# Refining a minibinder against an Mnd1 HTH domain-containing protein

The starting design is a 74-residue helical minibinder that rests its second and third helices against strands and loops of its target, an Mnd1 HTH domain-containing protein from Strongyloidea. All the complexes described here are computer models, and the binding outcomes are predicted from them rather than measured.

The target sequence, which may be one domain of the protein: MAARKKGLSLEEKRAKMLELFYESKEFFQMKELEKIAPKKKGVISQSVKEVTQSLVDDGLVECEKIGTFVCYWAFPSKASQTVNFL

The starting binder: SREEATRAAEVLKSNIREKIAMLEAGRWGAVTPDIILEMLAQARALKSELDEDDIDEINALLAELPKKYVRKHQ

A model of the two together, with the target as the first chain:
């Protein structure tokens, strides 16, 4: 039996998405996250919405609707920036 | 240039504060989704030329706009 390729767990995907938010310090729309997360963090496009929503539900990522657009962001606090990049 | 980006950042901060003030003053129609999205794009274009303190200040101001916009237009 050929070994199966190991994919990222939900917790690994959540961590990678938080890294993306903290490192970029940007406001994103979902389509942008789906485009860049696979390339930058290895989170497959099909998982990005579910993973990001789980972070919003836990209060780790901010989400606001601006007209018809939904923006997502998360910025590290000054105290937590050092911890987040260790 | 760095100097041009710093001046553009000061203009952007002033404009964001003005929009926040308009929302607080009840001039809700003067702040549209397109204006907010344009300011987000302007900030993104400046990010590589600004230091961390300017980025953090712009981001703090920009984070306030969507929240105040939603509260006033609901």
């Amino acid at each position: 039996m050929a070994a199966r390729k190991k994919g990222l767990s939900l917790e690994e995907k959540r961590a990678k998405m938080l890294e993306l938010f903290y490192e970029s310090k940007e406001f994103f729309q979902m389509k942008e996250l789906e485009k860049i997360a696979p390339k930058k963090k290895g989170v497959i496009s099909q998982s990005v919405k579910e993973v990001t929503q789980s972070l919003v539900d836990d209060g780790l990522v901010e989400c606001e609707k601006i007209g018809t657009f939904v923006c997502y962001w998360a910025f590290p606090s000054k105290a937590s920036q050092t911890v987040n990049f260790l | 240039s760095r100097e041009e980006a710093t001046r553009a950042a000061e203009v952007l901060k002033s404009n964001i504060r003005e929009k926040i003030a308009m929302l607080e003053a009840g001039r809700w129609g003067a702040v549209t989704p397109d204006i907010i999205l344009e300011m987000l794009a302007q900030a993104r274009a400046l990010k590589s030329e600004l230091d961390e303190d300017d980025i953090d200040e712009i981001n703090a101001l920009l984070a306030e706009l969507p929240k105040k916009y939603v509260r006033k237009h609901q």

On binder helix 2, Pro33, Ile36 and Leu37 cover a patch formed by target Ile66, Gly67 and Phe69. Binder Leu40, together with Leu62 and Ala63 from helix 3, gathers around target Phe27, while binder Pro66 meets target Glu64, Ile66 and Trp73. Charged pairs add to these contacts: binder Arg44 and Lys47 engage target Glu26, and binder Glu52 and Asp56 engage target Lys25.

Each step makes one change to the reference, meaning the best design so far, and is compared with it.

## 1. Leucine 37 to methionine

Changing leucine 37 to methionine in binder helix 2 is expected to enhance affinity greatly. Leucine touches only target Phe69, whereas methionine also reaches target Gln29 and Cys71. Nearby, binder Pro33 gains a contact with target Phe69. The longer, unbranched side chain probably follows this surface more closely while remaining nonpolar. Met37 is carried forward in the new reference.

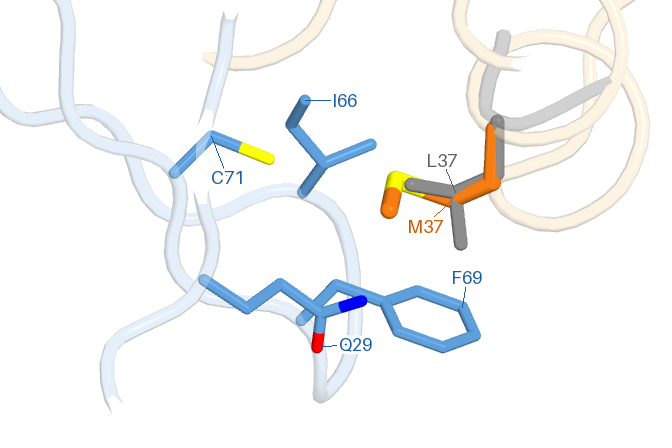
Binder leucine 37 (gray) to methionine (orange), with target Gln29, Ile66, Phe69 and Cys71 in blue. These views use one predicted model apiece and draw its polar contacts as dashes; the description keeps to bonds found in a majority of the models.

## 2. Proline 66 to isoleucine

With proline 66 changed to isoleucine in helix 3, the binder is superior by the score. In the reference, proline lies against target Glu64 and Ile66. Isoleucine keeps both and adds target Phe27 and Trp73. Binder Asn59 also reaches target Phe27, while target Glu64 gains a salt bridge from binder Lys67 and a contact from binder Val70.

A branched hydrocarbon suits these aromatic neighbors, and removing a proline may also steady the helix. The reference now carries Met37 and Ile66.

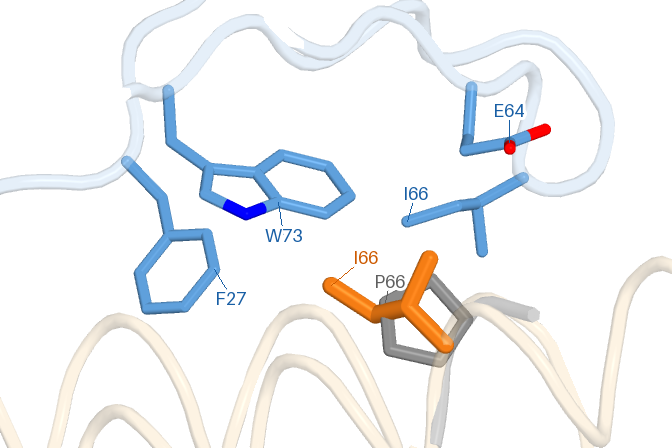
Binder proline 66 to isoleucine, with target Phe27, Glu64, Ile66 and Trp73.

## 3. Lysine 67 to asparagine

Predicted affinity holds about steady on changing lysine 67 to asparagine in binder helix 3. Lysine forms salt bridges with target Glu62 and Glu64, while the shorter, neutral asparagine only grazes target Glu64 and Trp73. The bridges seem to contribute little, perhaps because water competes for the charged groups. The reference keeps Lys67.

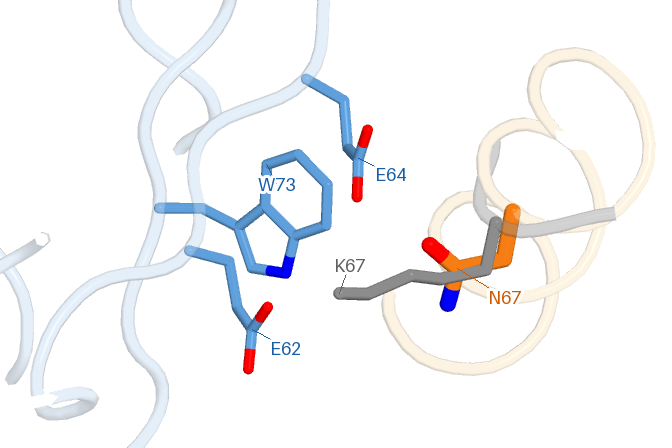
Binder lysine 67 to asparagine, beside target Glu62, Glu64 and Trp73.

## 4. Isoleucine 55 to leucine

Isoleucine 55 to leucine, also in helix 3, leaves the binder about level by the score. Either isomer rests against target Lys25, so the position of the branch appears unimportant. Elsewhere, binder Lys47 moves its hydrogen bond from the backbone of target Lys25 to that of Ser24, and binder Arg44 loses its packing against target Glu26. The change is not kept.

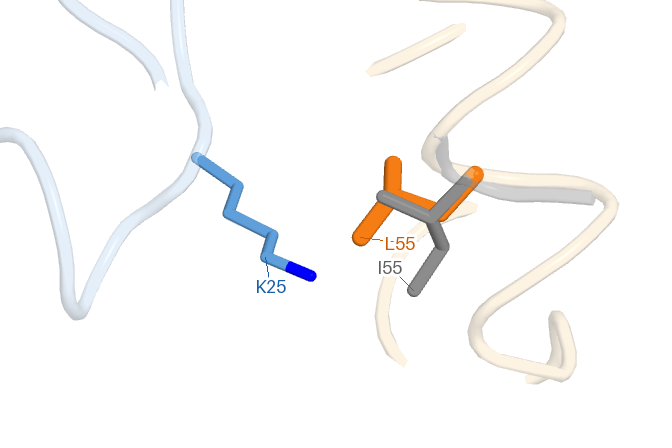
Binder isoleucine 55 to leucine, next to target Lys25.

## 5. Tyrosine 69 to histidine

Changing tyrosine 69 to histidine near the end of binder helix 3 is expected to leave affinity much the same. Tyrosine leans on target Ile66, which the smaller histidine scarcely reaches, and binder Pro33 loses contact with target Phe69. Neither contact appears essential. Tyr69 stays in the reference.

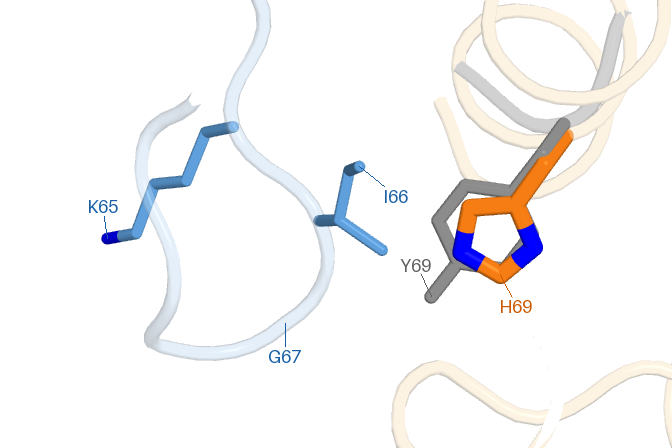
Binder tyrosine 69 to histidine, near target Lys65, Ile66 and Gly67.

## 6. Aspartate 56 to leucine

By the score, aspartate 56 to leucine in binder helix 3 makes little difference. A salt bridge with target Lys25 gives way to packing against the same residue, and binder Glu52 also settles against it. Lysine has a hydrocarbon stem beneath its charged tip, so nonpolar contact may compensate for the lost pairing. The reference is unchanged.

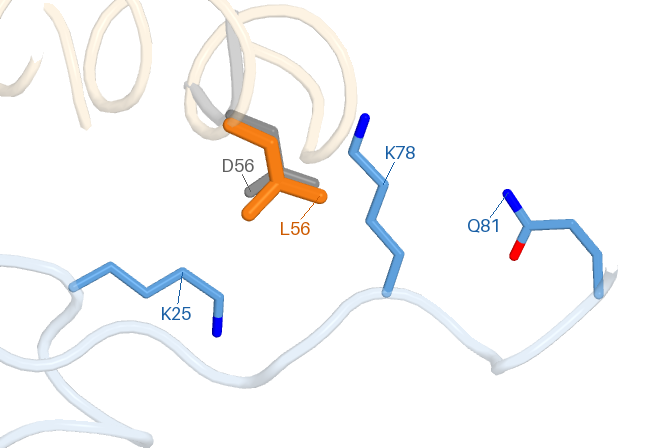
Binder aspartate 56 to leucine, with target Lys25, Lys78 and Gln81.

## 7. Aspartate 56 to asparagine

At the same binder position, aspartate 56 to asparagine is neither superior nor inferior by the score. Asparagine keeps roughly the shape of aspartate but drops the charge, turning the salt bridge with target Lys25 into a hydrogen bond. Together with the leucine result, this suggests that a negative charge is optional here. The reference retains Asp56.

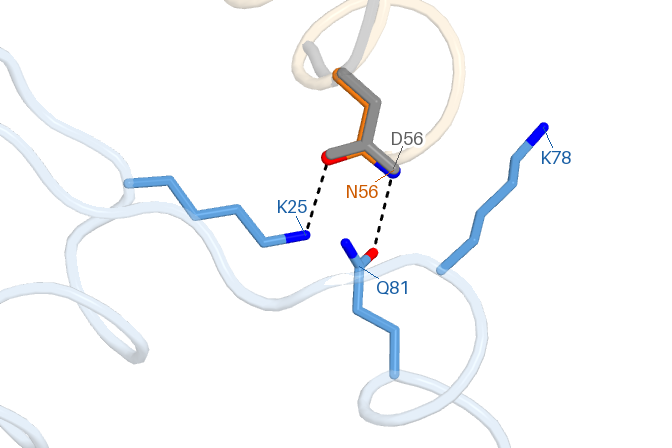
Binder aspartate 56 to asparagine, with target Lys25, Lys78 and Gln81.

## 8. Alanine 21 to glutamine

No appreciable shift in affinity is expected from alanine 21 to glutamine. The position lies in binder helix 1, and neither side chain makes lasting contact with the target, so the added amide presumably finds no partner across the interface. The reference keeps Ala21.

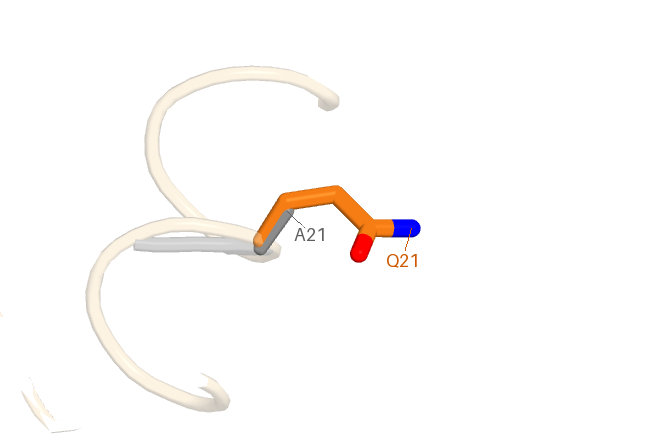
Binder alanine 21 to glutamine, with no target residue close enough to be drawn.

## 9. Tyrosine 69 to phenylalanine

Tyrosine 69 to phenylalanine gives a binder comparable to the reference by the score. The ring still lies against target Ile66 from its place on helix 3. Only the hydroxyl is removed, which suggests that this group does little for the interface. The change is not carried forward.

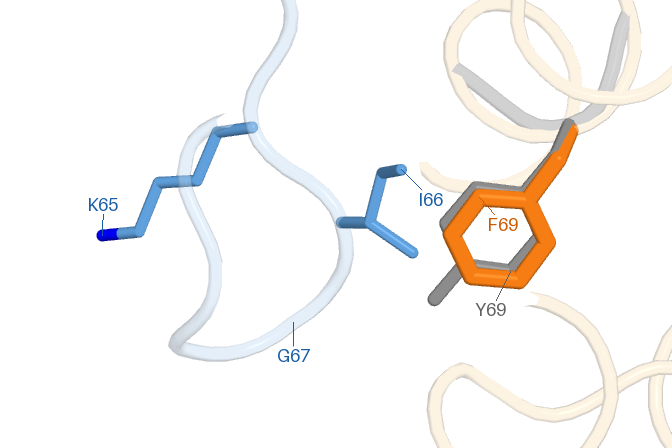
Binder tyrosine 69 to phenylalanine, near target Lys65, Ile66 and Gly67.

## 10. Arginine 2 to glutamate

Changing arginine 2 to glutamate at the start of binder helix 1 leaves predicted affinity essentially unaltered. Neither residue holds a contact with the target. A charge reversal can matter greatly within an interface, but this one is probably too remote. Arg2 remains in the reference.

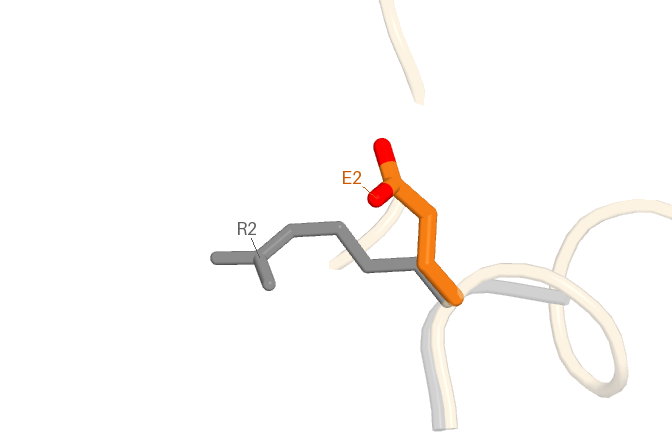
Binder arginine 2 to glutamate, with no target residue near enough to show.

## 11. Isoleucine 36 to tyrosine

Isoleucine 36 to tyrosine in binder helix 2 roughly ties with the reference by the score. Both side chains contact target Ile66. On helix 3, the binder's own Ile66 trades target Phe27 for Cys71, and binder Lys67 loses its salt bridge with target Glu64. The site seems to accommodate a ring without profiting from it, and the reference keeps Ile36.

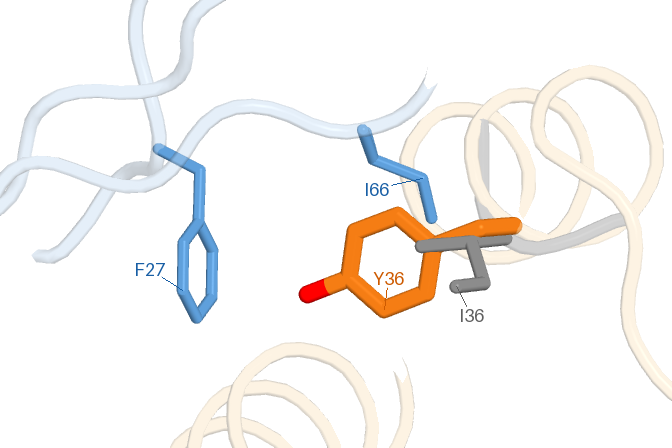
Binder isoleucine 36 to tyrosine, with target Phe27 and Ile66.

## 12. Leucine 40 to proline

Affinity is expected to stay about the same with leucine 40 changed to proline in binder helix 2. Proline preserves leucine's contact with target Phe27, although binder Met37 loses touch with target Cys71. Proline usually strains a helix, and the contacts do not explain why no penalty appears. Leu40 stays in the reference.

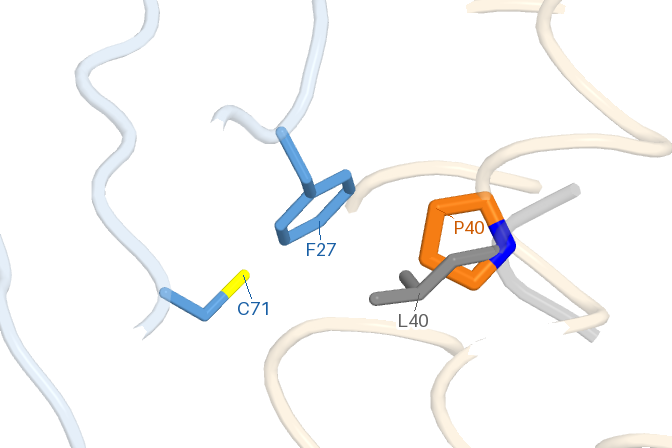
Binder leucine 40 to proline, beside target Phe27 and Cys71.

## 13. Isoleucine 66 to lysine

Changing isoleucine 66 to lysine in binder helix 3 is expected to reduce affinity sharply. Lysine still touches target Phe27, Ile66 and Trp73, and exchanges target Glu64 for Cys71. Binder Lys67 loses its salt bridge with target Glu64, but that loss is tolerated in steps 3 and 11.

The likelier cause is a charge placed among nonpolar side chains, where it sheds water without gaining an acidic partner. Similar contacts can thus conceal very different chemistry. The reference keeps its isoleucine.

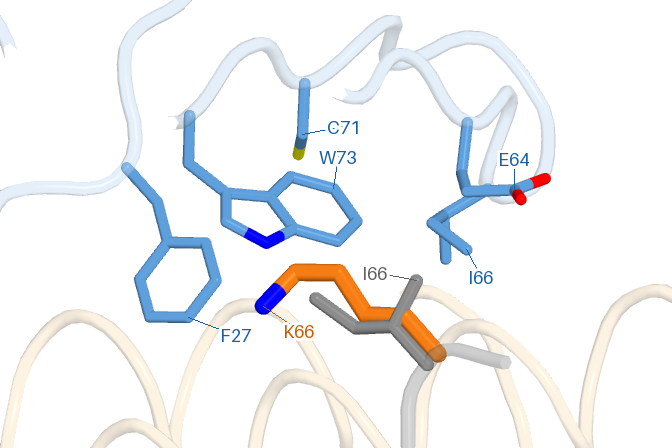
Binder isoleucine 66 to lysine, among target Phe27, Glu64, Ile66, Cys71 and Trp73.

## 14. Leucine 40 to tyrosine

Leucine 40 to tyrosine in helix 2 makes the binder inferior by the score. Tyrosine maintains the packing against target Phe27 and adds hydrogen bonds to that residue's backbone and to target Glu32. However, packing is lost between binder Pro33 and target Phe69, and between binder Arg44 and target Glu26. Binder Lys47 also shifts its hydrogen bond from the backbone of target Lys25 to that of Ser24.

Those rearrangements also occur in neutral steps, so they do not readily explain the result. Possibly the bulky ring fits less well than leucine or proline, or burying its hydroxyl costs more than the hydrogen bonds return. The change is dropped.

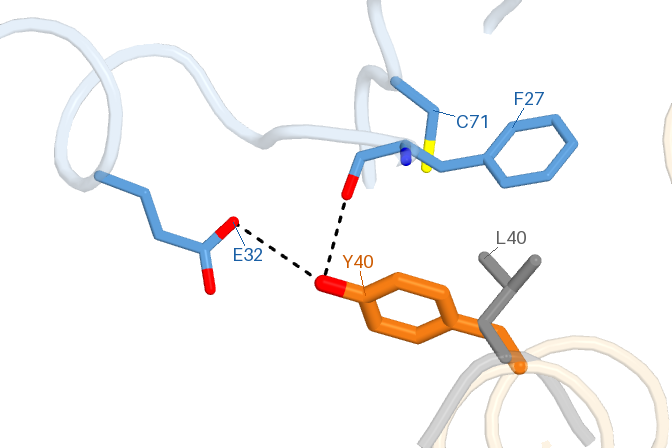
Binder leucine 40 to tyrosine, with target Phe27, Glu32 and Cys71.

## 15. Lysine 19 to tyrosine

Lysine 19 to tyrosine in binder helix 1 has little expected effect on affinity. Neither residue engages the target in a sustained way. Binder Arg44 loses its packing against target Glu26, apparently without cost, as in step 4. The reference retains Lys19.

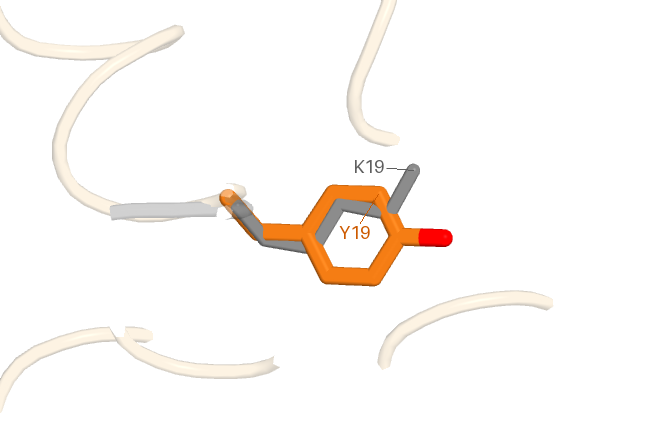
Binder lysine 19 to tyrosine, with no target residue within drawing distance.

## 16. Aspartate 56 to glutamate

With aspartate 56 changed to glutamate in helix 3, the binder is on a par with the reference by the score. The longer acid leaves target Lys25 to lie against target Lys78 and form a salt bridge there. Exchanging one lysine partner for another seems to offer no advantage, and the change is not kept.

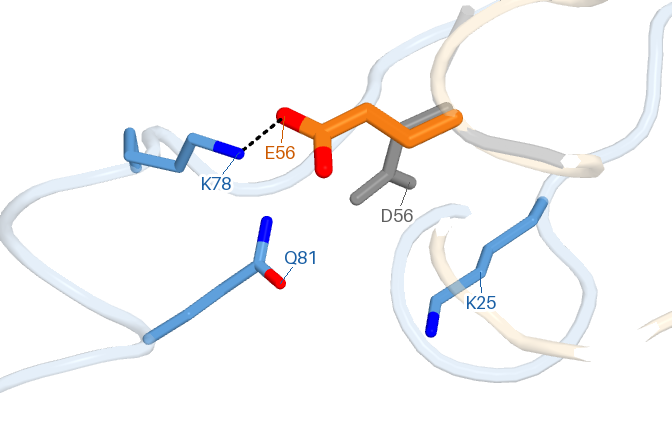
Binder aspartate 56 to glutamate, with target Lys25, Lys78 and Gln81.

## The resulting design

The best design of the series combines leucine 37 to methionine with proline 66 to isoleucine, and is far superior to the starting binder by the score. Its interface is modeled with confidence.

Its sequence: SREEATRAAEVLKSNIREKIAMLEAGRWGAVTPDIIMEMLAQARALKSELDEDDIDEINALLAELIKKYVRKHQ

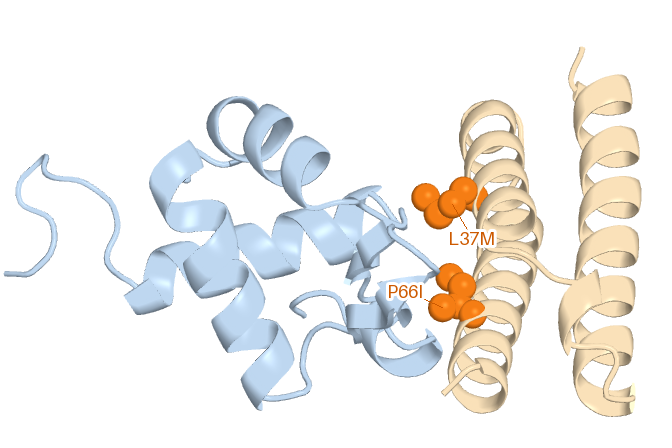
The whole final complex, with the target in pale blue, the binder in pale orange and the side chains that differ from the start as orange spheres.

## What this target wants from a binder

The predictions favor well-fitted nonpolar side chains over the surface formed by target Phe27, Ile66, Phe69, Cys71 and Trp73. At binder position 37 they prefer flexible methionine, which spans target Phe69 and Cys71 in the final model. At binder position 66 they prefer hydrophobic isoleucine, which reaches both Phe27 and Trp73 of the target. At binder position 40, a nonpolar side chain of modest size, such as leucine, suits target Phe27.

Beside this patch, binder Arg44 and Lys47 pair with target acids and, along with binder Asn59, form hydrogen bonds to the target backbone. These three are never varied, so their importance is inferred from structure alone. Binder positions 36, 55, 56, 67 and 69 accept the alternatives tried without predicted gain, as do the sampled positions in helix 1.

The predictions argue against lysine or proline at binder position 66, and against tyrosine at binder position 40 despite its extra hydrogen bonds. Overall, they reward close hydrophobic fit more than added polar contacts.